# Side-chain preferences of a minibinder against ribulose-phosphate 3-epimerase

A lone arginine stands out among the prolines, polar residues and aromatic rings of this loop-rich site on ribulose-phosphate 3-epimerase from Planctomycetota. Facing it is a helical minibinder of 79 residues. Every structure and effect described here is a prediction, and none rests on a binding measurement.

Target sequence: MNRILAGLRNATPIIAPSLLAADFGNLEREIRRLEEAGARVLHLDVMDGHFVPNLSFGLPVIEAVRRLTELTLDVHLMIDNPSRHLAAFRRAGADLITVHIEATQDPVGLLSQIRALGAGAGISLNPPTPVVAVERCLDYCDLVLTMSVMPGFGGQEFQPAALDKLRWLRSAVRPETLLSVDGGVNPKTIGACAEAGADLFVVGTALLGHPDYTRRIAELTSLAKVGGTVRV

Starting binder: SIAEDFDEAYYKFGPIAINKLYVVAYSGSEEKVRKAARKYPEEDIEKVIRVLKSGDPNLRKPGEILEKFYEKYKEEARN

In silico complex, binder last:
Amino acid sequence: MNRILAGLRNATPIIAPSLLAADFGNLEREIRRLEEAGARVLHLDVMDGHFVPNLSFGLPVIEAVRRLTELTLDVHLMIDNPSRHLAAFRRAGADLITVHIEATQDPVGLLSQIRALGAGAGISLNPPTPVVAVERCLDYCDLVLTMSVMPGFGGQEFQPAALDKLRWLRSAVRPETLLSVDGGVNPKTIGACAEAGADLFVVGTALLGHPDYTRRIAELTSLAKVGGTVRV
Amino acid sequence: SIAEDFDEAYYKFGPIAINKLYVVAYSGSEEKVRKAARKYPEEDIEKVIRVLKSGDPNLRKPGEILEKFYEKYKEEARN
Repeated sequence: MNRILAGLRNATPIIAPSLLAADFGNLEREIRRLEEAGARVLHLDVMDGHFVPNLSFGLPVIEAVRRLTELTLDVHLMIDNPSRHLAAFRRAGADLITVHIEATQDPVGLLSQIRALGAGAGISLNPPTPVVAVERCLDYCDLVLTMSVMPGFGGQEFQPAALDKLRWLRSAVRPETLLSVDGGVNPKTIGACAEAGADLFVVGTALLGHPDYTRRIAELTSLAKVGGTVRV
Repeated sequence: SIAEDFDEAYYKFGPIAINKLYVVAYSGSEEKVRKAARKYPEEDIEKVIRVLKSGDPNLRKPGEILEKFYEKYKEEARN
């Protein structure tokens, strides 16, 4: 796991395509296109209909993706009671496992369990949750994921409050901790996210709805690099 | 403070309840607010309203909607 995390840190800024936006009727083709376009990380959103009001996919899809690719699998658990499922997601092929601060009263214990399984441990927070809510567990995180939309709802725009959270996190975390952002990330918003301190950019329809994945990943990466060079 | 209100709700009532009320607020549904009002203590709902309203102006609208429908529910319950 330390080699995977070190490799990711050396490759930042990283575009992480959200497979939730992929054509599930052609998932292997989608993965090959993303590999060819230079993707290093695939983001996998797991929604249980209870933590969020929508359902996505679970273990069988993660297992299929693992069989299709050696890319880093960044699994985002939007589920109640995540501790019950961590081992199964690790066995299915998750390299990074991110859980929500809103899903546990013992985030340190949960993050320690993820690390003990040999996965990179992530914590996430929803837009209304103040960023200081994760302060006590930051030393147990390999990744912090700032949600810039409320997950499980359609049609939301990027919430600029995520930028203040990223700035706070950049100063609060160790340099090696990855900062990720998810929700409304596109050519208009990615530069500000990078300026605020984001390293890993989860992109859905702005990438997977574009006809040329290679051009769009290159464009997003370039915009993130420019944003990162003006970081204050 | 906002952080203190969140911590009180988190440790006293549990993070699952907080997130369920976020989902209710983002739904914009008066019926869902009424169901939540019967299920959760008034103190929990009021803390979540404060958290939603006290942050960035861009995050206030769900809190304003939750508050509007919750206050309507309370007024009807008095009558």

Each design changes only the binder and is compared with the template, the best design up to that point.

## The first two helices

The first design combines Asp7Trp with Pro15Leu. In the template, Asp7 of helix 1 forms a salt bridge with target Arg136, and Pro15 of helix 2 rests against target Glu102, Thr104 and Gln105. The pair is expected to reduce affinity. The tryptophan meets target Val132 and the leucine target Ile101, but the salt bridge disappears, as do the hydrogen bonds of binder Tyr10. The new nonpolar contacts probably fail to repay these polar losses.

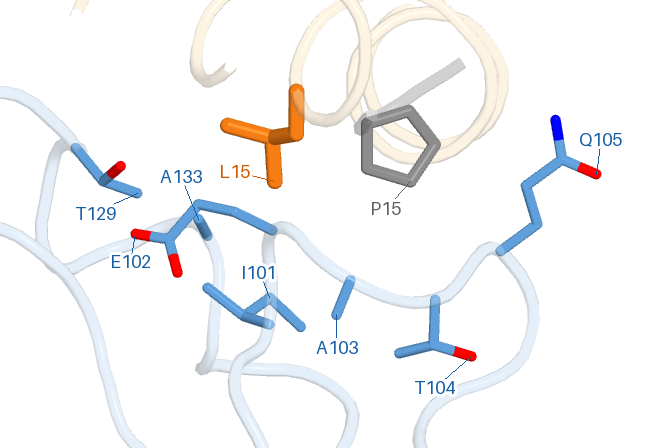
Pro15Leu near target Ile101, Thr104 and Gln105, with the old side chain gray, the new one orange and target residues blue. Here and below, any dashes link polar atoms that lie close in one sampled model; the text goes by what most predictions agree on, which may be fewer bonds.

Pro15His is next paired with Tyr22His, replacing the same proline and a tyrosine that lies against target Pro128 and Met150 and hydrogen-bonds to Thr129. A much weaker binder is expected. No reliable complex emerges, so the effect cannot be traced to either histidine.

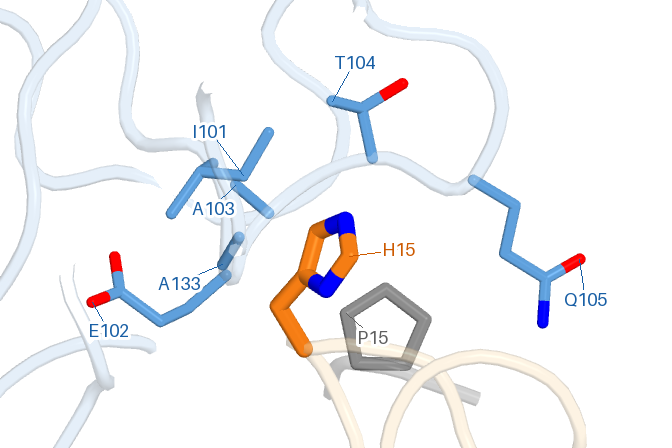
Pro15His beside target Glu102, Thr104 and Gln105.

Tyr26Leu and Asn58Leu replace a ring that covers target Pro128, Met150 and Phe153 and a helix 5 amide that grazes target Pro160. Together they are expected to reduce affinity sharply, and the binder's placement becomes uncertain. Losing the broad aromatic surface is a plausible cause, though neither change is tested alone.

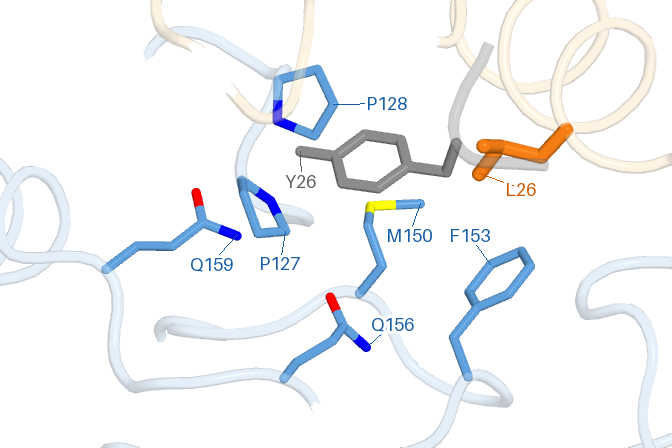
Tyr26Leu among target Pro128, Met150 and Phe153.

Asn19Leu comes with Val23Gln. Asn19 touches target Phe51 and Glu102 and hydrogen-bonds to Asn126 and the Phe51 backbone, while Val23 sits on target Pro53. This design is expected to be a far weaker binder, with no dependable bound arrangement. Leucine cannot supply the amide's hydrogen bonds, and glutamine brings polarity to a nonpolar contact, so either could be responsible.

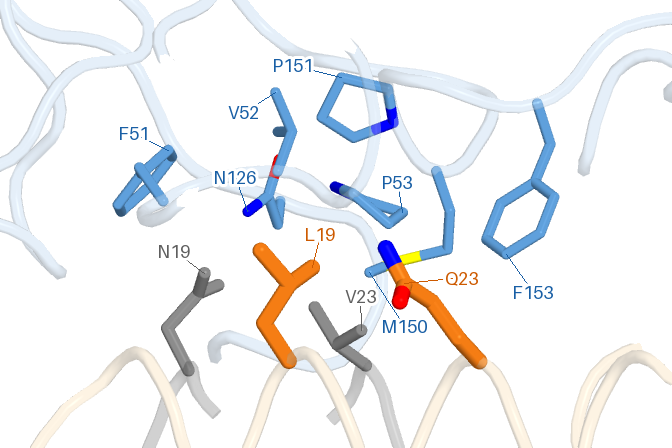
Asn19Leu and Val23Gln near target Phe51, Pro53 and Asn126.

Val23Glu alters only the valine on target Pro53. By itself it is expected to reduce affinity greatly. Its contacts cannot be assigned, but a carboxylate would probably shed water against the proline ring without gaining a polar partner. The starting binder remains the template.

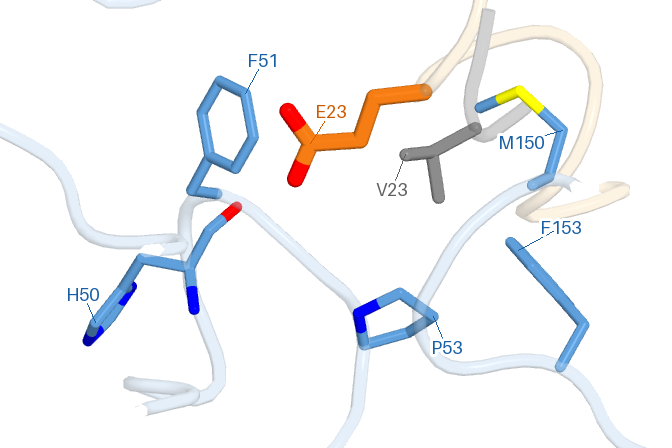
Val23Glu beside target Phe51, Pro53 and Phe153.

## Around the target's Gln105, Pro130 and Ala161

Pro15Gly and Leu59Val shrink two side chains, the proline beside target Gln105 and a helix 5 leucine touching target Pro127, Gln159 and Ala161. The combination is expected to enhance affinity greatly and becomes the template. The Gly15 backbone hydrogen-bonds to target Gln105, Val59 settles on target Pro127 and Pro128, and binder Ile16 gains contact with target Phe51 and Ala103. Glycine, smaller than proline and bearing a backbone NH, may allow a closer approach, although the valine could share the credit.

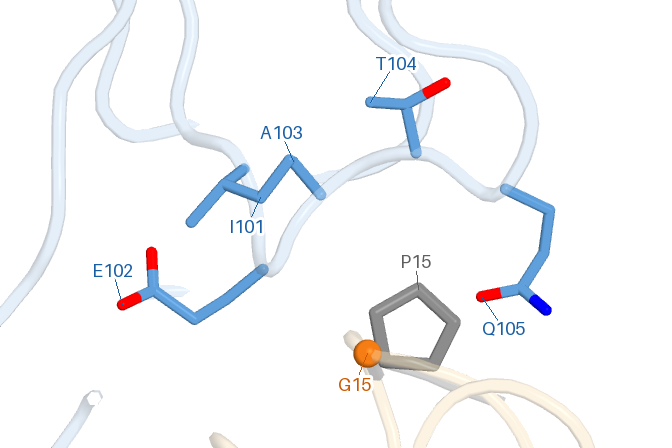
Pro15Gly alongside target residues Ile101 to Gln105.

Tyr22Leu with Asp56Asn alters the ring on target Pro128 and Met150 and a loop aspartate touching target Ala161. The result is expected to be a much weaker binder, and it cannot be placed with confidence. Both designs lacking Tyr22 fare badly, suggesting that its ring and hydroxyl matter, but each carries a second change.

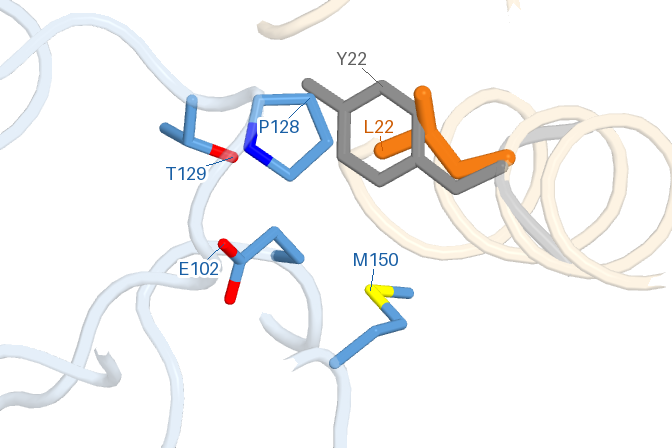
Tyr22Leu near target Pro128, Thr129 and Met150.

Phe6Met replaces a helix 1 ring that spans target Thr129, Pro130 and Ala133. It is expected to reduce affinity substantially. Methionine keeps only Pro130, and binder Tyr10 and Gly15 lose their backbone hydrogen bonds to target Gln105. A narrow, flexible chain seems to seat this helix less well than a flat ring.

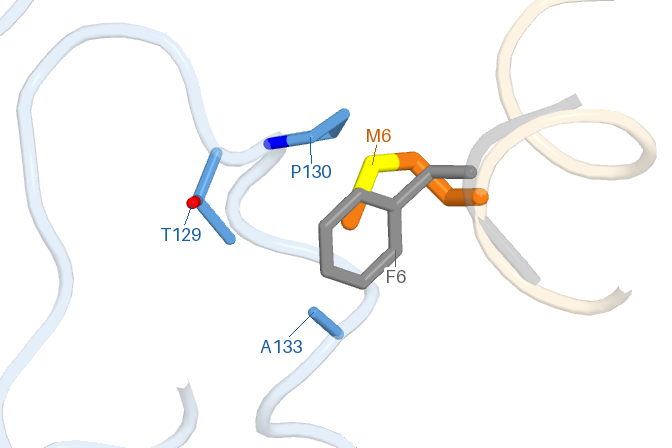
Phe6Met facing target Thr129, Pro130 and Ala133.

Asp56Pro changes the loop residue beside target Ala161. A far weaker binder is expected, and the complex is left undefined. Proline removes the charge and restricts the backbone, either of which might disturb the loop.

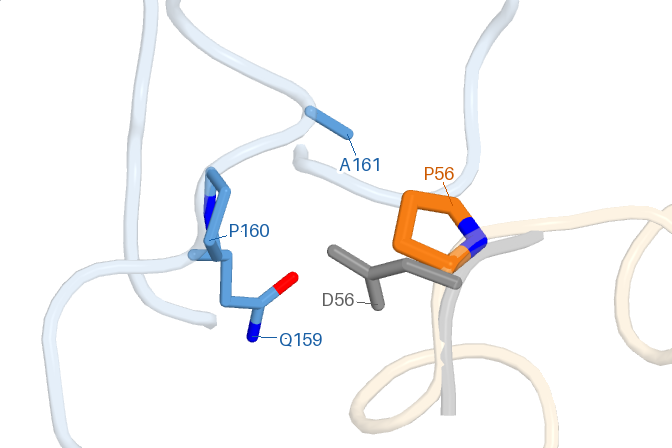
Asp56Pro, laid onto the template's pose, near target Gln159, Pro160 and Ala161.

Phe6Trp enlarges the ring lying across target Thr129, Pro130 and Ala133. This change is expected to enhance affinity and is carried forward. Tryptophan keeps the same partners, while binder Tyr11 gains packing against target Arg136 and binder Tyr10 trades its contacts with target Ile101 for packing on Gln105. Taken with the methionine result, this suggests a patch that rewards a broad aromatic face.

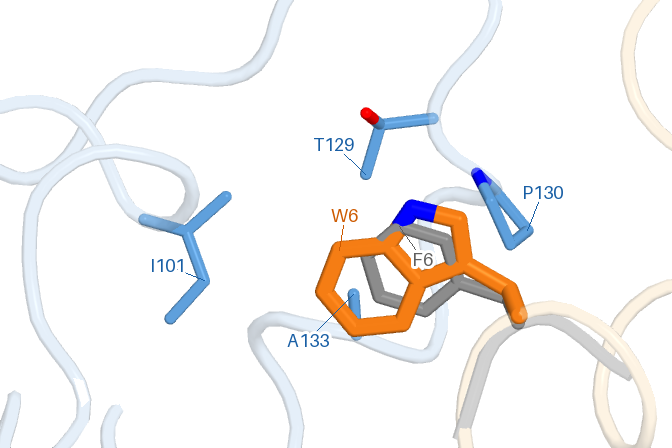
Phe6Trp facing target Ile101, Thr129, Pro130 and Ala133.

Asp56Ile replaces an aspartate that, in the new template, both touches target Ala161 and hydrogen-bonds to its backbone. It is expected to reduce affinity severely, and no trustworthy pose results. The isoleucine side chain cannot form that bond, and since the proline and asparagine designs also fare badly, the carboxylate itself may matter.

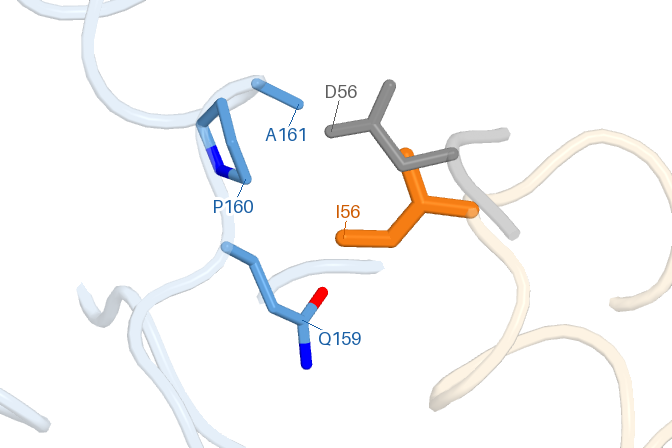
Asp56Ile near target Gln159, Pro160 and Ala161.

Gly15Asn adds a side chain where the binder's backbone bonds to target Gln105. The design is expected to be a much weaker binder. Asparagine touches target Thr104 and bonds to its backbone, but the Gln105 bond goes, and binder Ile16 loses target Phe51 and Asp80. Crowding is a likely explanation, consistent with the designs carrying proline, leucine or histidine here.

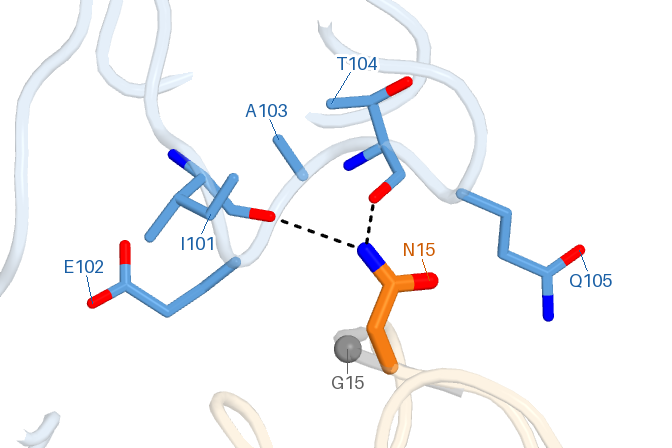
Gly15Asn beside target Ala103, Thr104 and Gln105.

Ser1Met accompanies Ile16Lys. Ser1 has no lasting contact, whereas Ile16 lies against target Phe51, Asp80 and Ala103 and shares a backbone hydrogen bond with Glu102. These changes are expected to reduce affinity. Met1 remains unengaged, and Lys16 gains a hydrogen bond to target Asn81 but loses Phe51. A branched hydrocarbon probably suits that ring better, though the pairing leaves some doubt.

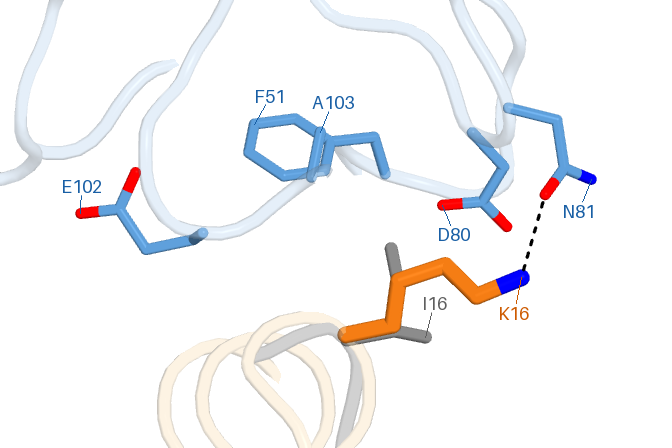
Ile16Lys among target Phe51, Asp80, Asn81 and Ala103.

Tyr10Ala truncates a side chain that leans on target Thr104 and Gln105 and hydrogen-bonds to the Thr104 backbone. A far weaker binder is expected. Alanine retains only the backbone bond to Gln105. Binder Tyr11 gains a similar bond but releases target Arg136, and binder Gly15 loses its own. The tyrosine thus appears to position its neighbors as well as touch the target.

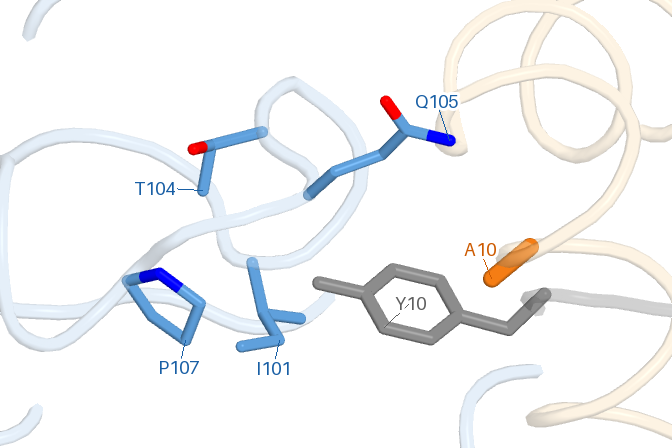
Tyr10Ala near target Ile101, Thr104, Gln105 and Pro107.

## Helix 4 and the middle of helix 2

Asp44Leu changes a helix 4 residue that makes no persistent contact with the target. It is expected to enhance affinity and joins the template. Leucine also stays clear of the target, and although binder Tyr10 now reaches target Arg136, the contacts do not explain the gain.

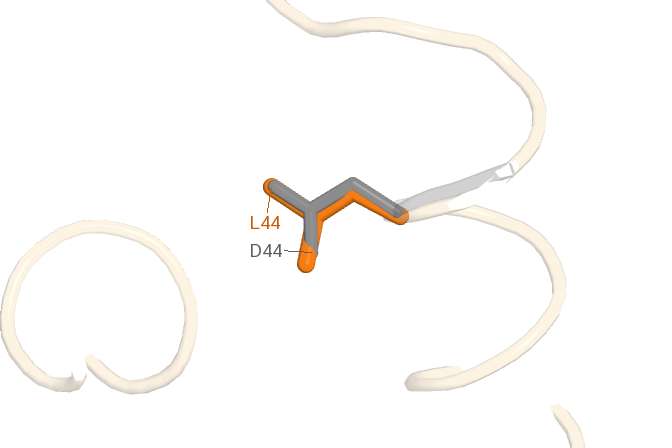
Asp44Leu, with no target residue close enough to be drawn.

Asn19Ser shortens the residue that hydrogen-bonds to target Asn126 and the Phe51 backbone. The outcome is expected to be a weaker binder, so the template stands. Serine still touches Phe51 but makes neither bond, probably because its hydroxyl lacks the amide's reach.

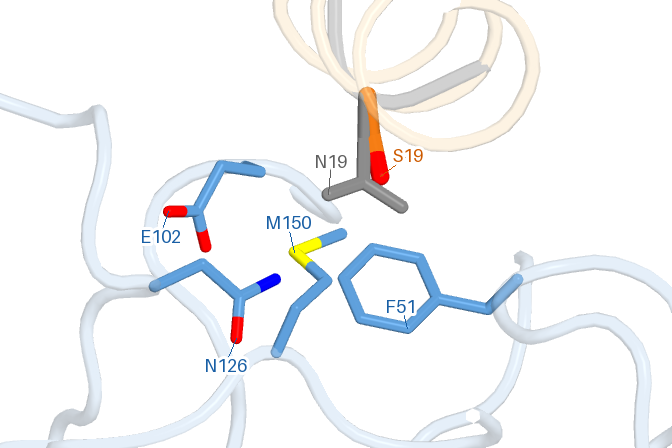
Asn19Ser among target Phe51, Glu102, Asn126 and Met150.

## The interface as a whole

The best design carries Phe6Trp, Pro15Gly, Asp44Leu and Leu59Val. It is expected to be a much stronger binder than the start, and its interface is predicted with confidence.

Final binder: SIAEDWDEAYYKFGGIAINKLYVVAYSGSEEKVRKAARKYPEELIEKVIRVLKSGDPNVRKPGEILEKFYEKYKEEARN

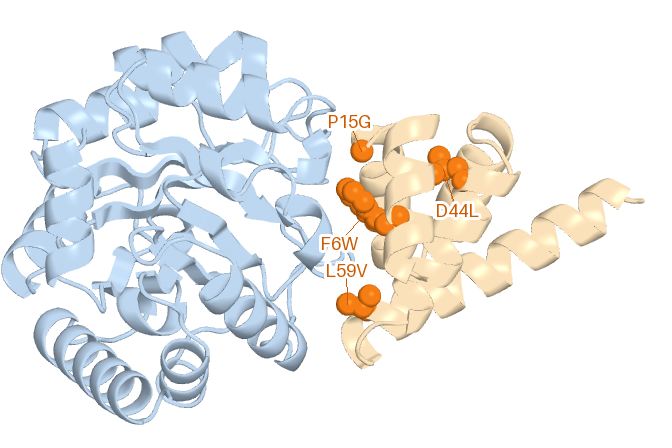
The final complex, with the target pale blue, the binder pale orange and side chains that differ from the start as orange spheres.

On helix 1, the predictions favor a broad aromatic at binder position 6, over target Pro130, and tyrosine at 10, beside target Thr104 and Gln105. On helix 2 they favor glycine at 15, asparagine at 19 to bridge target Phe51 and Asn126, and a small nonpolar residue at 23 against target Pro53. Aspartate is preferred at 56, beside target Ala161, and leucine at 44 for reasons that remain unclear.

Paired changes give more tentative support to binder Asp7 opposite target Arg136, Ile16 against target Phe51, Tyr22 and Tyr26 around target Met150, and Val59 on target Pro127 and Pro128. The predictions argue against stripping the interface of aromatic rings, adding bulk at 15, shortening 19, putting charge at 23 or replacing the carboxylate at 56.